# Designing a minibinder for a bacterial histidine phosphatase family protein

A histidine on a helix marks the site studied here, on a bacterial protein of the histidine phosphatase family. The starting binder, 83 residues long, gathers several nonpolar side chains around it. Every structure and binding outcome below is computed, not measured.

Target sequence: MRLILLRHGETLWNAEKRLQGHDNSPLSPRGIEQARAIVPRLGALSPARVVTSDLGRVRQTAEIVGHADAPFDDRLREIDMGEWTGLRKDALIAEKAELYGAWRAGRYTPAGGETWDGFVSRITSALSDWLYAGQGDLLAIVHSGVVRAACFGFLGLKPAHLLPVTPGHLTILDFDDVRDAAPPRLEAYNLGEFGPDTDVAD

Starting binder sequence: MKLLVIVKYSDGEVKAYETDDEGFLLEDFVNGKAKNVKEVDLPEEKKEIVEEYSKEKVSKYPDDLLAVNIHGNVIILVFEKKD

Predicted structure:
Amino acid sequence: MRLILLRHGETLWNAEKRLQGHDNSPLSPRGIEQARAIVPRLGALSPARVVTSDLGRVRQTAEIVGHADAPFDDRLREIDMGEWTGLRKDALIAEKAELYGAWRAGRYTPAGGETWDGFVSRITSALSDWLYAGQGDLLAIVHSGVVRAACFGFLGLKPAHLLPVTPGHLTILDFDDVRDAAPPRLEAYNLGEFGPDTDVAD
Amino acid sequence: MKLLVIVKYSDGEVKAYETDDEGFLLEDFVNGKAKNVKEVDLPEEKKEIVEEYSKEKVSKYPDDLLAVNIHGNVIILVFEKKD
């Protein structure tokens, strides 16, 4: 059975390059467009079950894609960024480049934040519980860090070697129907209709 | 560890790069900030793998493949390079 991960659409704080974590901002006009654009792919996949993060940007995305009444689980929240919540990425990179890089790699935790390992543990536990509580494909509407945590925890893909998925895009993992009968596999990464938020360096 | 990074660009061009930077982040690489990066010839044995991953769906996972990134029509593969 498949785990289908949808990153919420772009938010105002994403567009301003502010770290969000557990704080919320609404979808930007582009974020609404991104969410609408993935609807045909979600229809074609036809997931039997849906769960979401409880944060407003995810709930807003769920409404746009036709799952306003989907259950939510606060274990699926983005990584808690502690004292870095609300800060601008450009200021952090300018002042604390090494710590920012270490944080992106899962090797540093801002004061008051979640460790990478703790975050991975709560995400994989929540997703596994939902996957094996029923039958058929599961759509999980979540955050960028949650996709990275799932890829690391289920597949061993290091966060340092991944680009953030595009807002409104899908990542699909294939699981055995019996828990732990076989290792899961990556079916698709960052599928969607929009170009990357970051261009590949020439 | 030494990495081989293979990029298939949206125009279909494929380039290969090597780095030995222990602090490597793919995010830095795509923003032109990665250290000790040099362009190299695409290894012959990687050509089939690049073609396979161009199909949006992953069907094989070689032992030296560390990551797959698909961003629109751009594909980035990260491999462990053993000398």

That histidine is the target's H161, followed by L162 and L163. The binder meets this stretch chiefly with its first helix and third strand, while one of its loops runs beside the target strand holding L186 and E187. Each candidate alters the working design, meaning the best so far, and is compared with it. Substituted residues are always the binder's, and the partners they touch are the target's.

1. What happens with V30→H, E56→Q, N69→F and I70→Y together? Helix residue V30 touches L163, and loop residue E56 forms a salt bridge with R41. On the third strand, N69 hydrogen-bonds to the backbone of H161 and L163, and I70 has a backbone hydrogen bond with N190. The candidate is predicted to bind far worse, so the starting design stays. No reliable placement emerges. Phenylalanine cannot make asparagine's hydrogen bonds, a plausible cause, though any of the substitutions could contribute.

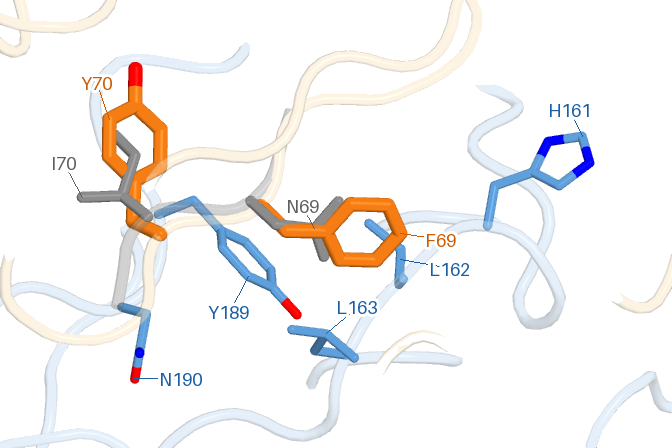
N69→F and I70→Y laid onto the earlier pose, with old side chains gray, new ones orange, and target residues H161, L162, L163, Y189 and N190 blue. Throughout, dashed lines are the polar contacts of just the one model drawn; a bond that most other predictions lack is treated as absent in the text.

2. How do V68→P and H71→Y, both on the third strand, affect binding? V68 grazes L162, L186 and Y189, while H71 lies against L163 and P196 and hydrogen-bonds to N190. The pair is predicted to strengthen binding greatly and enters the working design. P68 rests on L186, and Y71 keeps the L163 and P196 contacts while bonding to the backbone of P164. Tyrosine's longer reach and proline's rigidity may both help, but their effects cannot be separated.

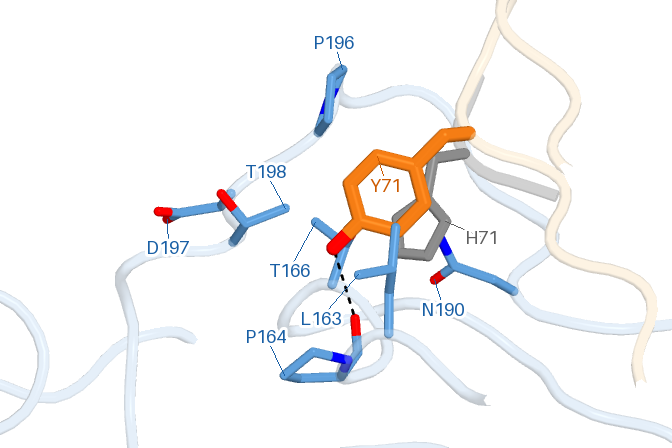
H71→Y among target residues L163, P164, N190 and P196.

3. What comes of the polar substitutions V30→Q, Y71→Q and V78→T? V30 contacts L163 and T198, Y71 meets L163, P164 and P196, and V78, on the fourth strand, touches H161. This candidate is expected to be a weaker binder and is set aside. Q30 still reaches L163 and T78 still meets H161, but Q71 retains only P196. These largely nonpolar patches probably prefer fuller nonpolar cover.

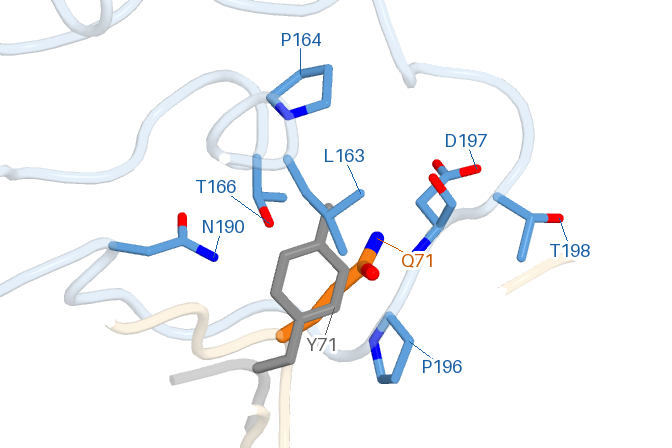
Y71→Q beside target residues L163, P164 and P196.

4. How does the binder respond to the charge changes E27→Q, N31→R and Y71→K? In the first helix, E27 forms a salt bridge with R104 and N31 has no lasting partner, while Y71 again meets L163, P164 and P196. The substitutions are predicted to weaken binding and are dropped. Q27 hydrogen-bonds to R104 and D199, and R31 gains a salt bridge with D199, but K71 touches only P196. The new polar links apparently do not repay the loss of the aromatic ring and the original salt bridge.

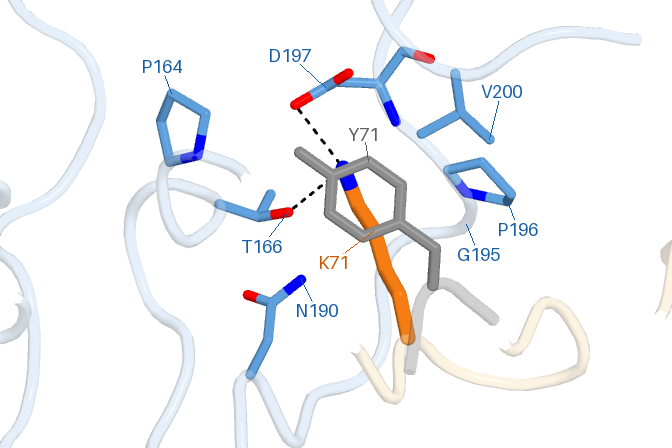
Y71→K near target residues P164, N190, P196 and D197.

5. What if P68→V restores the original valine while N69→W enlarges its neighbor? P68 touches L186, and N69 lies against L162 while bonding to the backbone of H161 and L163. The result is predicted to bind much worse and is not kept. It has no dependable pose to inspect. Since the starting design accommodates valine at 68, suspicion falls on the tryptophan, which is bulky and cannot reproduce asparagine's bonding pattern.

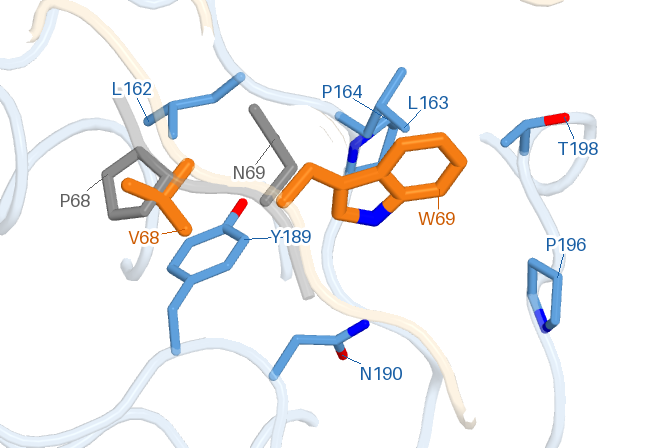
N69→W and P68→V laid onto the earlier pose near target residues L162, L163, Y189 and N190.

6. Do the subtler substitutions E56→Q and N69→E make a difference? E56 pairs with R41 and touches L191, and N69 holds the backbone of H161 and L163. A far weaker binder is expected, so the working design stands. Again the binder cannot be placed with confidence. An amide both donates and accepts hydrogen bonds, whereas charged glutamate only accepts them and is costly to bury. That may explain the result, although removing the charge opposite R41 could also matter.

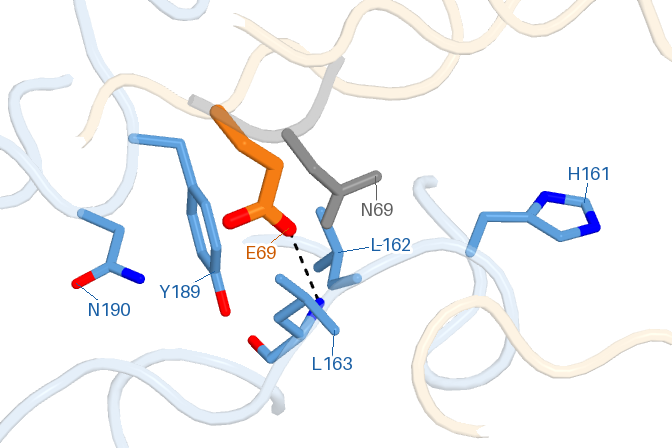
N69→E with target residues H161, L162, L163, Y189 and N190.

7. Where do L4→V, Y61→Q, I70→R and V78→I lead? First-strand L4 has no regular target contact, loop residue Y61 leans on L186, I70 has its backbone bond with N190, and V78 touches H161. This candidate is predicted to bind better and becomes the working design. R70 keeps the backbone bond and also lies against N190, I78 stays on H161, Q61 skims R185 and L186, and V4 remains out of contact. Closer fit at 70 or 78 may be responsible, but the contacts give no clear answer, particularly as the binder's L3 leaves H161 and its Y71 loses the bond to P164.

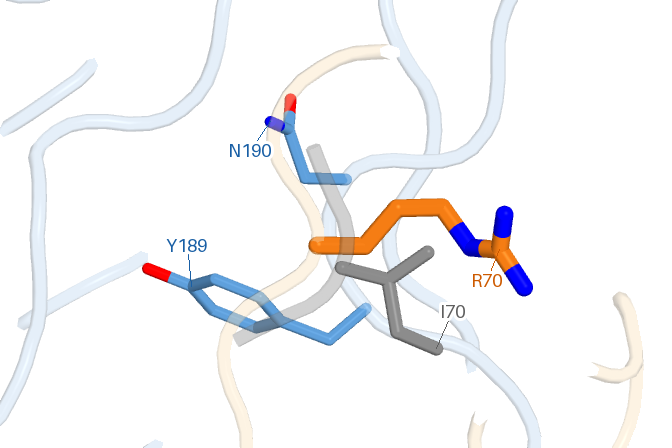
I70→R next to target residues Y189 and N190.

8. What is the effect of N31→H, K33→W and N69→M? N31 has no consistent partner, loop residue K33 brushes I93, and N69 bonds to the backbone of H161 and L163. Together they are predicted to weaken binding sharply, and none is retained. H31 finds no partner, W33 settles against I93, and M69 touches L163 and Y189 without the hydrogen bonds. Every replacement of N69 so far accompanies a large setback, which suggests those bonds matter, though none of these candidates changes it alone.

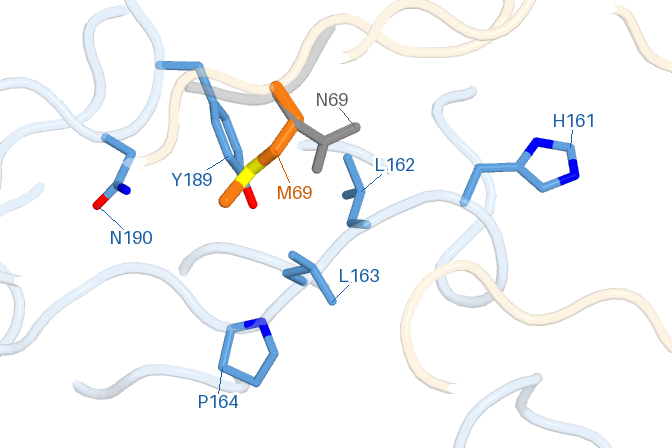
N69→M amid target residues H161, L162, L163 and Y189.

9. How do V58→H and I78→T fare? Loop residue V58 touches E187 and shares a backbone-to-backbone hydrogen bond with it, while I78 sits against H161. The candidate is predicted to bind worse and is discarded. H58 keeps that bond, adds a backbone bond with R185 and touches L186, and T78 still meets H161. However, the binder's P68 loses L186 and its N69 loses contact with L162, so the fit may be disturbed nearby. Threonine at 78, also present in candidate 3, may be too polar as well.

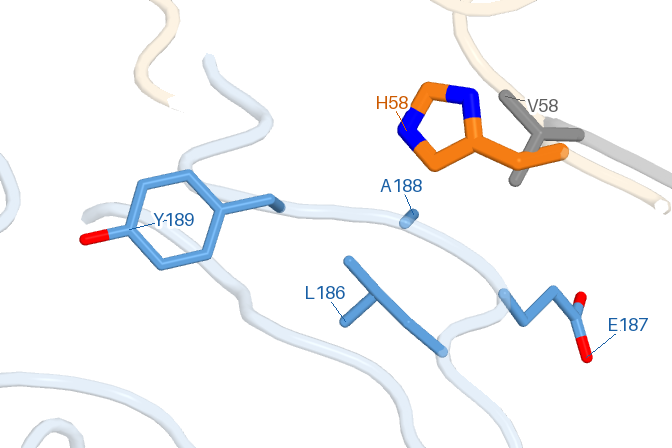
V58→H alongside target residues L186, E187, A188 and Y189.

10. What do the nonpolar substitutions L26→F, V30→L and Q61→V bring? Helix residue L26 contacts H161, L162 and L163 and bonds backbone to backbone with A160. V30 touches L163, and Q61 lightly meets R185 and L186. This version is expected to be a much weaker binder, leaving the working design unchanged. F26 preserves the backbone bond but loses L162, L30 stays on L163, and V61 has no stable contact. Perhaps the larger helix side chains fit poorly against the target's leucines, though such modest contact changes do not fully explain the drop.

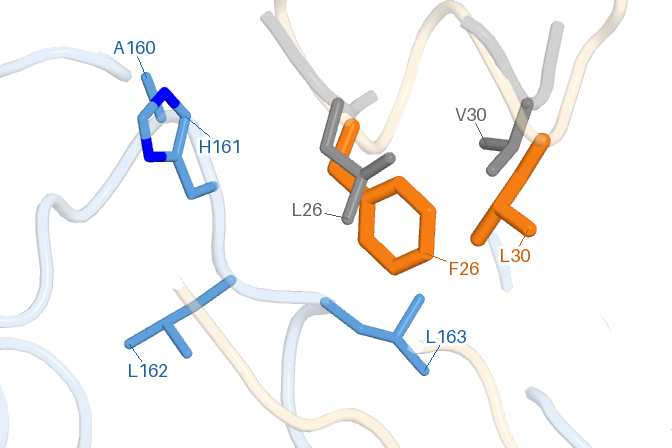
L26→F and V30→L facing target residues A160, H161, L162 and L163.

11. Does it matter if L25→F and P68→I add bulk elsewhere? Loop residue L25 touches G101, A105 and A160, and P68 rests on L186. The pair is predicted to weaken binding and is left behind. Both new side chains keep the same partners, and the binder's D21 even gains links to K158 and H161, so the contacts do not account for the outcome. Losing proline's restraint on the backbone is one possibility.

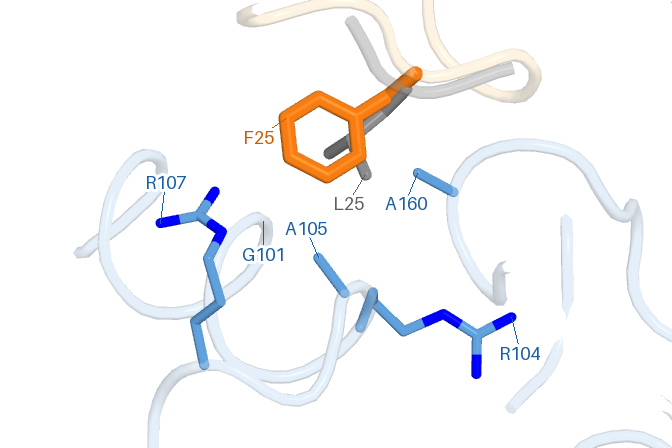
L25→F near target residues G101, R104, A105 and A160.

12. What follows from F24→R, A67→Y and R70→D? Loop residue F24 grazes A160 and H161, third-strand A67 touches H161, and R70 lies against N190, with which it has a backbone bond. The candidate is predicted to bind far worse and goes no further. With no trustworthy pose, the cause is uncertain. Tyrosine may crowd H161 where alanine fits, and either new charge could add to the trouble.

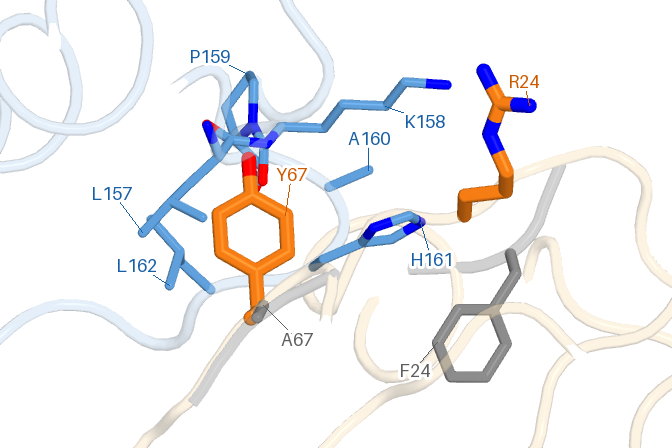
A67→Y and F24→R laid onto the earlier pose around target residues L157, A160, H161 and L162.

13. And what of L25→D, K57→I and A67→G? L25 contacts G101, A105 and A160, and A67 touches H161. Loop residue K57 forms a salt bridge with E187 but also sits near the target's positively charged R2. This candidate is expected to be a stronger binder and takes over as the working design. D25 forms a salt bridge with R104, while I57 and G67 make only glancing contacts. The binder's D21 and F24 now engage H161, and its P68 reaches L157. The new charge pair, relief of repulsion from R2 and extra room around H161 could each contribute.

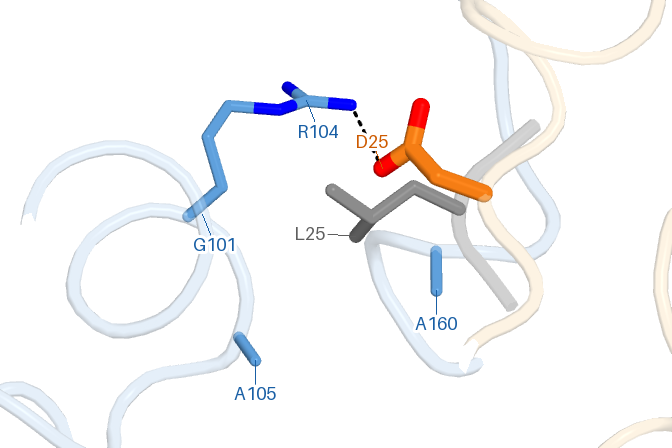
L25→D with target residues G101, R104, A105 and A160.

14. How do L26→I, D41→E, K60→E and Q61→I play out? L26 spans H161, L162 and L163 and bonds to the backbone of A160. In the binder's loops, D41 and K60 have no persistent partners, while Q61 now hydrogen-bonds to the backbone of L186. The set is predicted to weaken binding greatly and is rejected. No convincing pose is found. Isoleucine branches closer to the backbone than leucine and may fit badly at 26, and at 61 it cannot make a side-chain hydrogen bond. Candidate 10 also changes both positions, so their roles remain entangled.

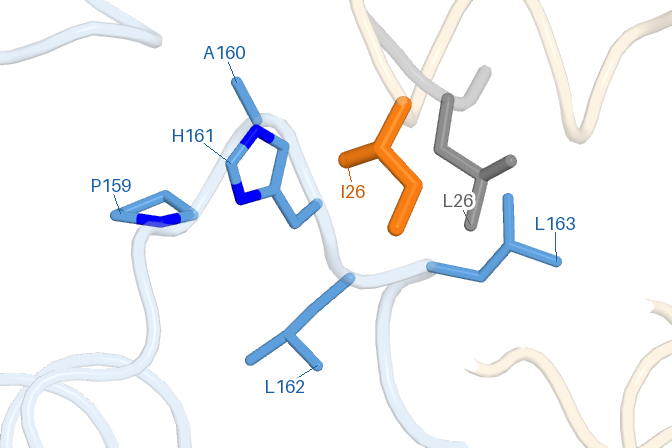
L26→I laid onto the earlier pose beside target residues A160, H161, L162 and L163.

15. What happens when L66→S shrinks one residue and G72→W enlarges another? Third-strand L66 touches H161, and loop residue G72 skims F194, G195 and P196. The candidate is predicted to bind much worse and is not adopted. The binder takes a different pose, with S66 out of contact and W72 against L163 and P196. Lost cover on H161, a bulky ring intruding on the patch used by the binder's Y71, or both may drive the shift.

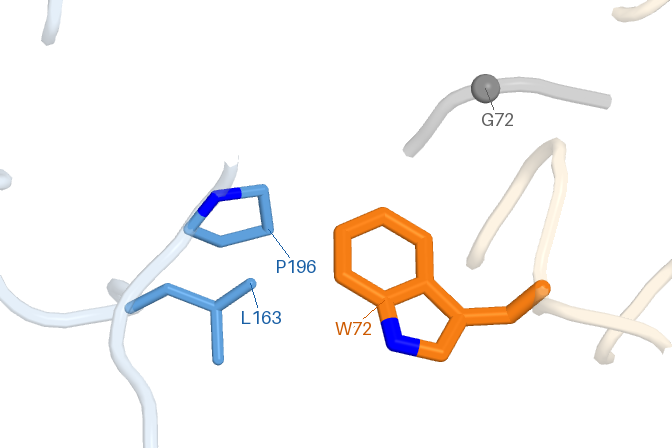
G72→W with target residues L163 and P196, the old binder laid onto the new pose.

The best design overall is candidate 13, which is predicted to bind far better than the start and has a confidently modelled interface. It carries L4→V, L25→D, K57→I, Y61→Q, A67→G, V68→P, I70→R, H71→Y and V78→I.

Final binder sequence: MKLVVIVKYSDGEVKAYETDDEGFDLEDFVNGKAKNVKEVDLPEEKKEIVEEYSKEIVSKQPDDLLGPNRYGNVIILIFEKKD

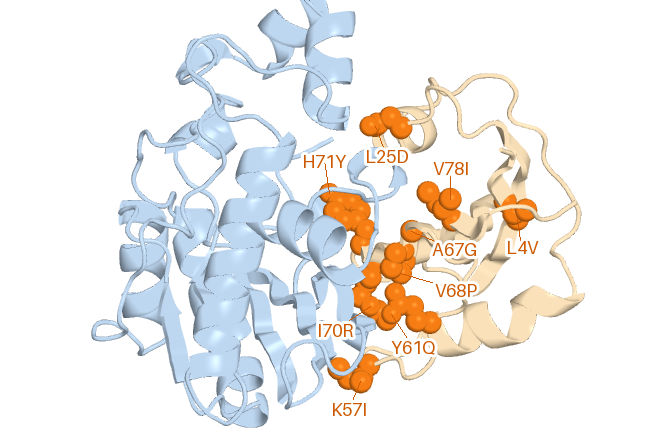
The whole final complex, with the target pale blue, the binder pale orange and side chains that differ from the start as orange spheres.

What, then, does this target want? Because substitutions come in groups, each preference is an inference. The predictions favor nonpolar cover for the target's H161, L162 and L163, supplied by the binder's F24, L26, V30, L66 and I78, with a very small residue at 67. Most consistently, they favor asparagine at 69, whose compact amide bonds to the backbone of that stretch. Nearby, they favor proline at 68 against L157 and L186, and tyrosine at 71 against P196.

Around this core, the favored design sets acidic side chains opposite the target's basic ones: D25 with R104, E27 with K89 and R104, and E56 with R41. Its V58, Q61 and R70 hydrogen-bond along the target strand at E187, L186 and N190. The predictions argue against replacing the binder's N69, reshaping L26, adding bulk at 67 or 72, and putting small polar residues at 66 or 78 or flexible polar ones at 71.